# Side-chain replacements in a minibinder for a MerR family regulator

Target, a MerR family transcriptional regulator from Pseudomonadota, possibly one domain of it: MEQTVTTAKAAEIVAIGYEGLRSYLKRGLLGSSGLMPPFVHRDSPAPDLSRVRAKWKRFGLIDLCLMRLAKQLIDLGLSFEQANGIASRDDVRKVFARDPRAAGTTLMAWPPYYDFILFAGDDLRHLPDRLAEAGDVALLVQLDRIAEHVRSEIDRVCEGEA

Starting minibinder, 79 residues: GKGLITPEQAEGGREAILAETKDHLRHLEERFERRMALVQARGSQKEIADAQAEYRAKRADSIERKQQQLEFVDEMLNQ

The two are predicted to dock like this:
């Protein structure tokens, strides 16, 4: 049985405020806005994405993991655009699609967050060698811990629906 | 129906996509150069080949993302 959840349950599972998640969804979190161009002028109104956003009324496991990743990056200080730019990448989505547990997978990113490195399995042994690509600072996200959190919270939040 | 964005928004979006992609490709090249300096000092042919392959893959992904973004802008303009 494919399990999906509403926006309210997604907010709880991801551990983000409901109004915050609604705001991110209006701004195109993970949807077509992972492909959306940035607007060049502050005074220009953002396009109305409500029709595109309607596709995100139900969220599956992969979506929830990517939302959690974006939320954790924002908590670490990335802008919404930077965090969504990482979380919306096809190779990140494929990590969770190929293995829902994302076993042993770590993401490393560094300012200005144009790119990242994925370490799968034993690849993390190469972290010291790969740090030189990052300059002064880098952040690490344990994608398997994200998947573990999401799975555990789906079970807790959806207990009465099973 | 009418499009979800104006022609002016579409033009601005395309310009931003191209500028962002150019910046990303420049970043990938700088990253590749730093990595190659390290792996060449070690002399491992495998590490050199891996660095080249990763760079080419990341570059191709950036270009494909650009194409997808431009197609999406067209969809929003013409919807």
């Amino acid at each position: 049985m494919e399990q999906t959840v509403t926006t309210a349950k997604a907010a709880e599972i991801v551990a983000i405020g409901y109004e915050g998640l609604r705001s991110y969804l209006k701004r195109g979190l993970l949807g077509s806005s992972g492909l959306m161009p940035p607007f060049v002028h502050r005074d220009s109104p953002a396009p109305d994405l409500s029709r595109v956003r309607a596709k995100w009324k139900r969220f599956g496991l992969i979506d929830l993991c990517l939302m959690r990743l974006a939320k954790q990056l924002i908590d670490l200080g990335l802008s919404f655009e930077q965090a969504n730019g990482i979380a919306s990448r096809d190779d990140v989505r494929k990590v969770f699609a190929r293995d829902p547990r994302a076993a042993g997978t770590t993401l490393m990113a560094w300012p200005p967050y144009y790119d990242f490195i994925l370490f799968a399995g034993d690849d993390l042994r190469h972290l010291p060698d790969r740090l030189a690509e990052a300059g002064d600072v880098a952040l690490l996200v344990q994608l398997d811990r994200i998947a573990e959190h999401v799975r555990s919270e789906i079970d807790r939040v959806c207990e009465g629906e099973a | 129906g009418k499009g979800l964005i104006t022609p002016e928004q579409a033009e601005g979006g395309r310009e931003a996509i191209l500028a962002e992609t150019k910046d990303h490709l420049r970043h990938l090249e700088e990253r590749f150069e730093r990595r190659m300096a390290l792996v060449q000092a070690r002399g491992s042919q495998k590490e050199i080949a891996d660095a080249q392959a990763e760079y080419r893959a990341k570059r191709a992904d950036s270009i494909e993302r650009k194409q997808q973004q431009l197609e999406f802008v067209d969809e929003m303009l013409n919807q």

The site had two main regions. A largely nonpolar target loop, including L35, M36 and P37, met the later part of the binder's second helix and the early part of its first. Farther along, the first helix faced target W110 and Y114, beside the charged D115, R130 and E133.

All complexes here were modeled, and the binding outcomes are predictions drawn from them, not measurements. Each trial made replacements in the binder and was compared with the baseline, the best design up to that point.

## The edge of the site and the charged patch

Trial 1 combined R42V/Q68F and gave a predicted loss. Binder R42, on the first helix, had only grazed target D129, while Q68, on the second, had rested against target L35. The variant could not be placed reliably on the target, so neither the lost charge nor the added ring could be singled out.

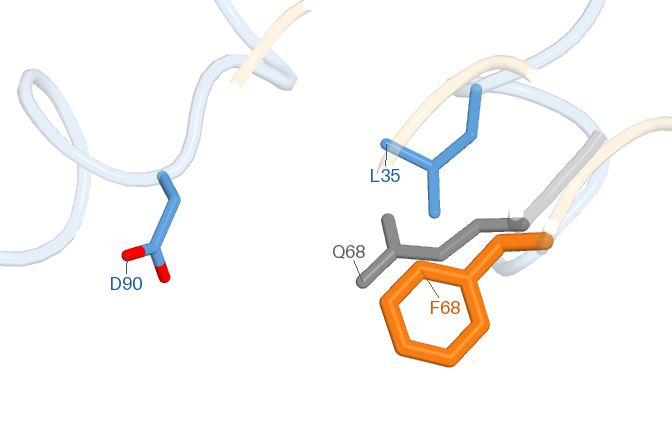
Q68F near target L35 and D90, with the old side chain in gray, the new one in orange and target residues in blue. These views use one predicted model apiece and draw its polar contacts as dashes; the discussion ignores those that don't recur across predictions.

With R42P in trial 2, predicted binding was essentially unchanged. Proline made no lasting contact in place of arginine's marginal one with target D129. That even a helix-disrupting residue was tolerated suggested that R42 contributed little, and cast some suspicion on Q68F in the previous trial.

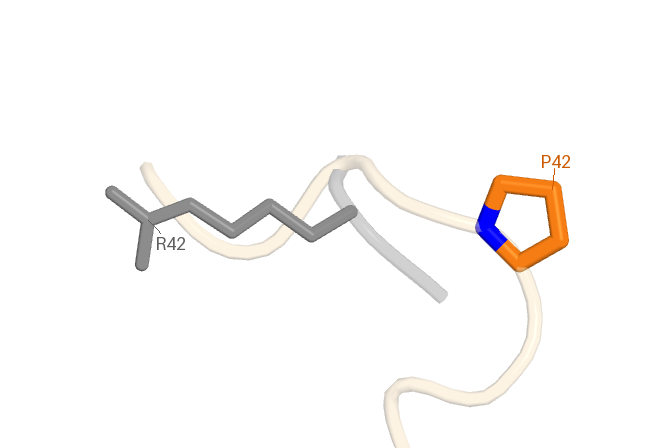
R42P, with the old binder laid onto the new pose and no target residue close enough to draw.

Trial 3, K2N, made no appreciable difference to predicted binding. Neither lysine nor asparagine engaged the target steadily from this spot in the binder's opening loop, so there was probably little to gain or lose.

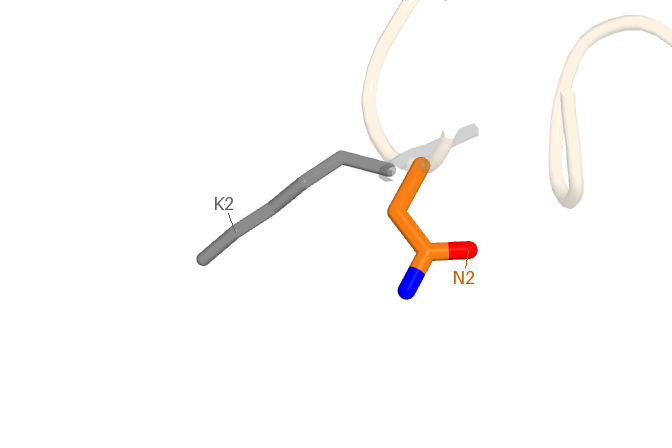
K2N, with no target residue near enough to be shown.

H24T/R35E, in trial 4, produced a large predicted loss. On the first helix, binder H24 had lain against target Y114 and hydrogen-bonded to its backbone, while binder R35 had formed a salt bridge with target E133. Threonine may have been too short to replace histidine, and glutamate would have set one negative charge against another. With both changed and no dependable pose, their shares remained unknown.

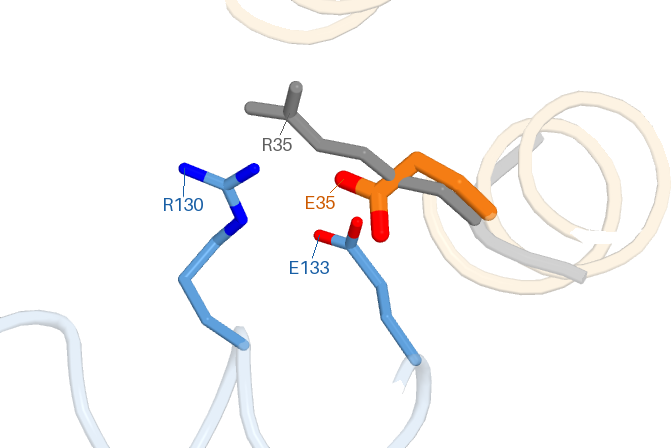
R35E near target R130 and E133, with the variant laid onto the earlier design's pose.

## Along the target's long loop

Trial 5 introduced L4W, and predicted binding stayed level. In the binder's opening loop, leucine had touched target V52, and tryptophan reached R51 as well. Extra contact from a potentially mobile end of the chain apparently counted for little.

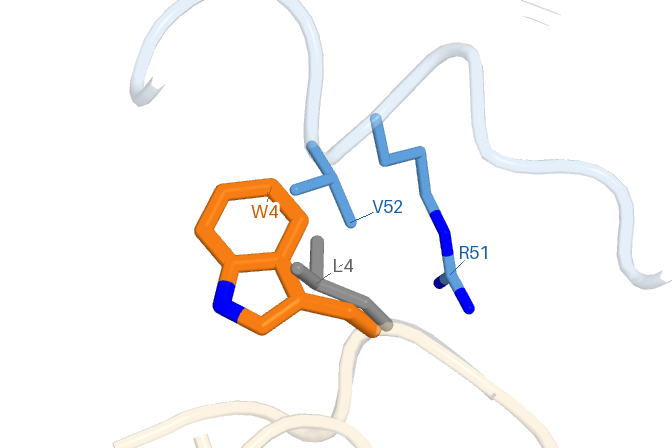
L4W beside target R51 and V52, with the old binder laid onto the new pose.

In trial 6, Q69T left predicted binding about where it was. This second-helix glutamine had leaned on target L35 and hydrogen-bonded to its backbone, whereas the shorter threonine held no steady contact. A hydrogen bond can be worth little when water can replace it, which may have applied here. The starting design remained the baseline.

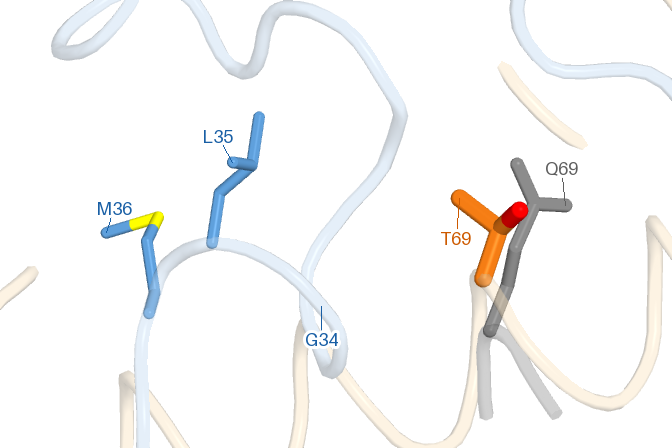
Q69T with target G34, L35 and M36.

## The aromatic patch and the loop prolines

Trial 7 made the replacement H27F and brought a large predicted gain. From the first helix, histidine had contacted target W110 and Y114. Phenylalanine kept both and extended to P112 and D115, while nearby binder H24 gained a hydrogen bond to target D115. A larger, nonpolar ring plausibly suited this surface of aromatic and proline rings, and cost less to remove from water. H27F was carried forward.

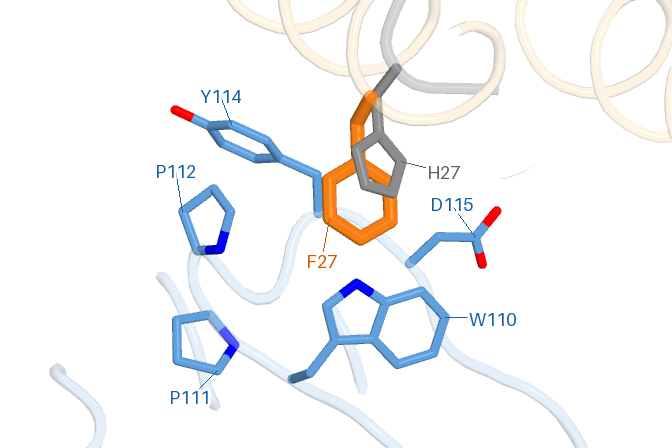
H27F among target W110, P111, P112, Y114 and D115.

Trial 8 paired G13L/R31M, which sharply reduced predicted binding. Both positions lay on the first helix. Binder R31 had stretched across target W110 and I117 and formed salt bridges with D115 and E133, which uncharged methionine could not reproduce. Binder G13 had just brushed target P38 and F39, where leucine might have been too bulky. The model gave no trustworthy pose, and either replacement, or both, could have been responsible.

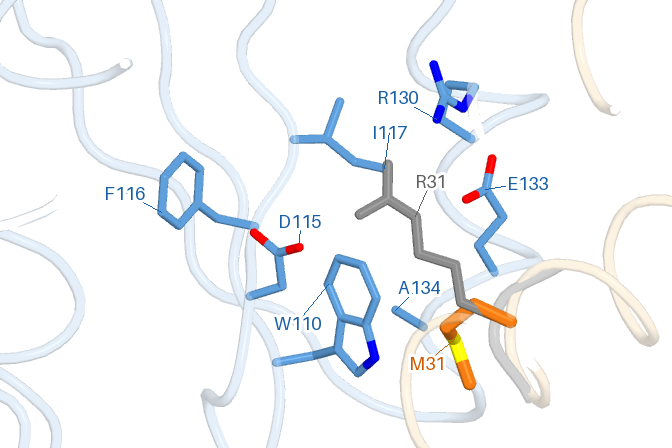
R31M with target W110, D115, F116, I117, R130, E133 and A134, the variant laid onto the earlier design's pose.

F72M, in trial 9, was about neutral for predicted binding. On the second helix, phenylalanine had covered target S32, M36 and P37, and methionine retained S32 and P37. A flexible hydrophobic side chain seemed an adequate substitute for the ring, but the baseline kept F72.

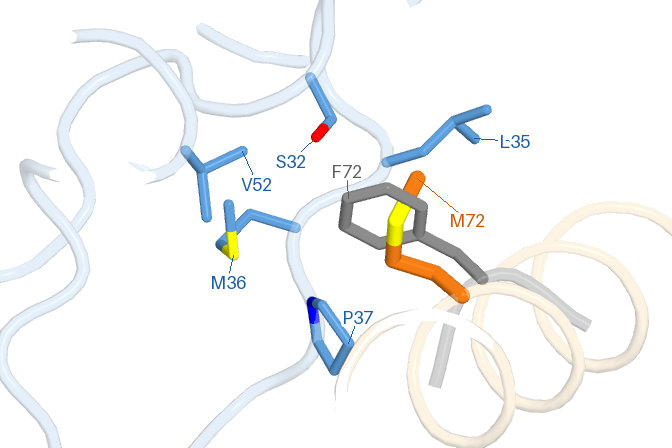
F72M against target S32, L35, M36, P37 and V52.

Trial 10 combined F27H/F72M, and the predicted loss was large. The restored histidine touched only target Y114, giving up W110, P112 and D115, while binder M72 lay against target S32 and M36. Because F72M alone had changed little on the same baseline, the comparison pointed to position 27.

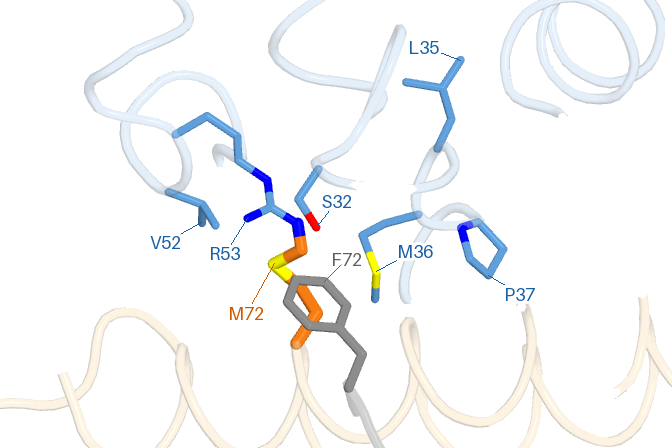
F72M with target S32, L35, M36, P37, V52 and R53.

## Around target D115, R89 and E133

In trial 11, L28Y improved predicted binding. Leucine, next to F27 on the binder's first helix, had offered target D115 only a nonpolar surface. Tyrosine preserved that contact and added a hydrogen bond, probably a better match for a carboxylate. There were shifts nearby: binder H24 lost its hold on target D115, and binder R34 gained contact with target A132 and G135. L28Y joined H27F in the baseline.

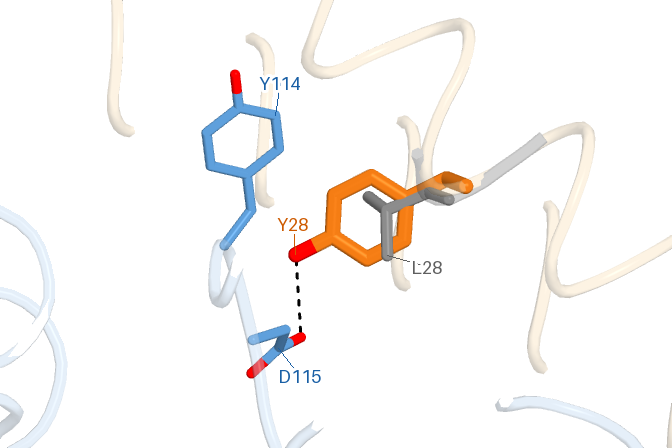
L28Y beside target Y114 and D115.

Trial 12, R65P, led to a predicted loss. Binder R65 had been close to the likewise positive target R89, and proline made no stable contact. Removing that repulsion might have helped, but proline lacks the backbone amide hydrogen that a helix uses. Distortion within the second helix was a likely cost, consistent with binder Q69 losing a hydrogen bond to the backbone of target M36.

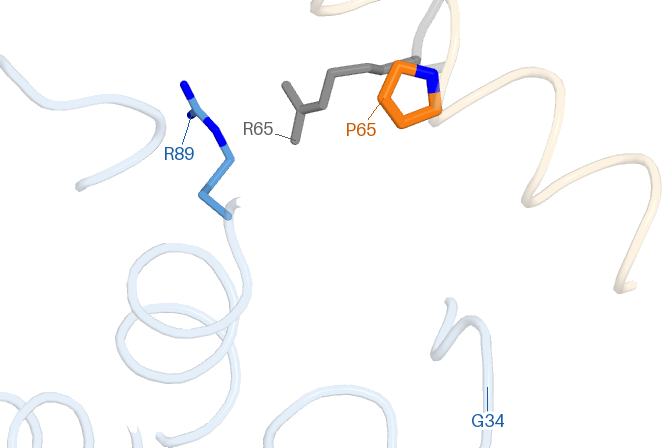
R65P near target G34 and R89.

R35I followed in trial 13 and reduced predicted binding. Isoleucine still touched target E133 but could not form arginine's salt bridge, and binder R31 also lost its bridge to target D115. Together with the earlier variant containing R35E, this suggested that positive charge was useful at binder position 35, despite the nearby target R130.

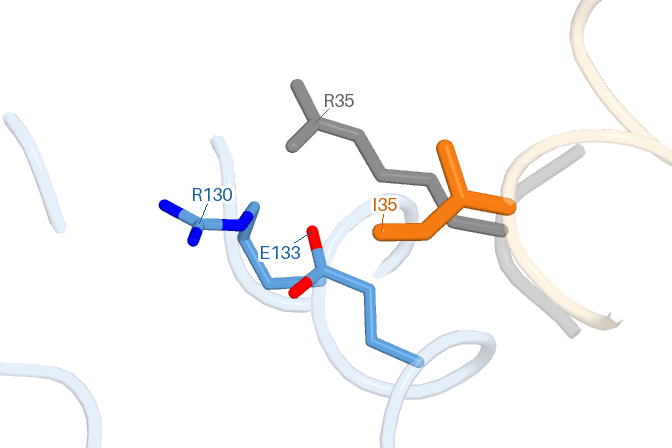
R35I facing target R130 and E133.

## From target P37 and F39 across to W110

Trial 14 brought together G13S/M76L for a predicted gain. Where binder G13 had scarcely reached the loop, serine hydrogen-bonded to the backbone of target P38 and settled against F39. Near the end of the second helix, L76 contacted target P37 and F39, as methionine had. The new hydrogen bond was a plausible explanation, but neither replacement was tested alone. Both entered the baseline.

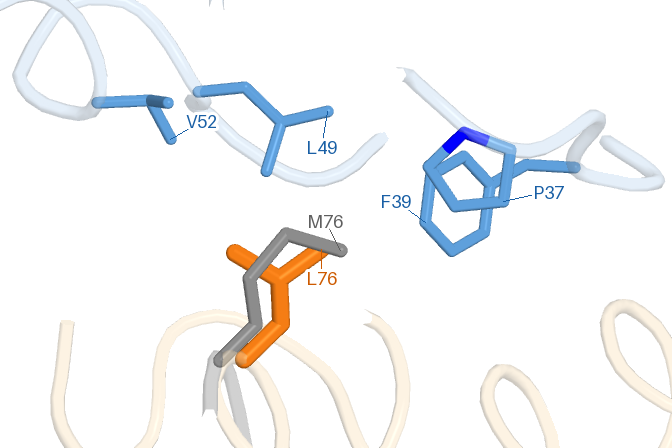
M76L with target P37, F39, L49 and V52.

Trial 15 applied F27H/F72M to this baseline, and predicted binding fell steeply. Histidine still met target W110, Y114 and D115 but no longer P112, and binder Y28 lost its hydrogen bond to target D115. Methionine kept only target P37, whereas binder F72 had also reached S32, M36 and V52. Earlier trials made F27H the likelier main cause, although thinner packing at position 72 may have contributed.

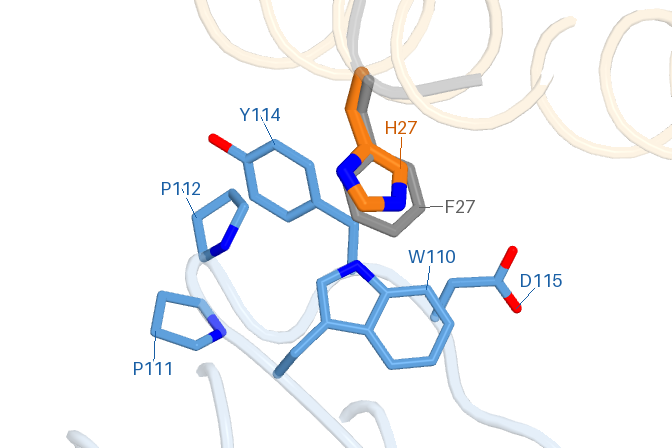
F27H among target W110, P111, P112, Y114 and D115.

## The interface as a whole

The best design carried G13S/H27F/L28Y/M76L. Its interface was modeled with confidence, and its predicted binding was greatly improved over the start.

Its sequence: GKGLITPEQAEGSREAILAETKDHLRFYEERFERRMALVQARGSQKEIADAQAEYRAKRADSIERKQQQLEFVDELLNQ

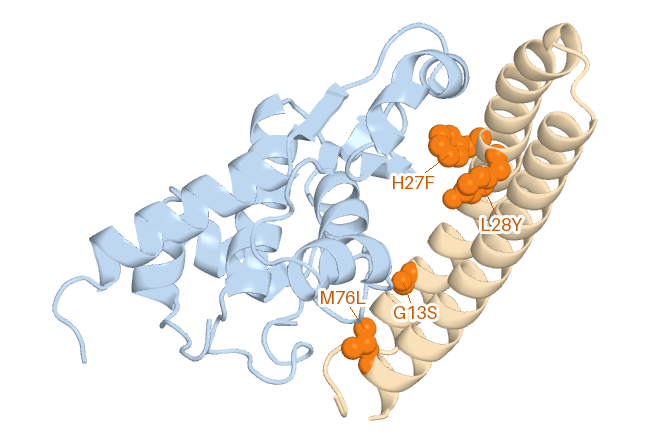
The whole final complex, with the target in pale blue, the binder in pale orange and side chains that differ from the start as orange spheres.

For this target, the predictions favored above all phenylalanine at binder position 27, a nonpolar ring against target W110, P112 and Y114. Beside it, they preferred a tyrosine at 28 that could hydrogen-bond to target D115. They also supported keeping arginine at 35, facing target E133, and at 31, bridging target D115 and E133, although R31, like H24, was only replaced as part of a pair.

Along the target loop from M36 to F39, the favored combination was a small hydrogen-bonding serine at binder position 13 with leucine at 76, plus a hydrophobic side chain at 72. The replacements tried alone at binder positions 2, 4, 42 and 69 mattered little. The predictions argued against histidine at 27, against giving up the positive charges facing the target's acidic residues, and against proline at 65 within the second helix.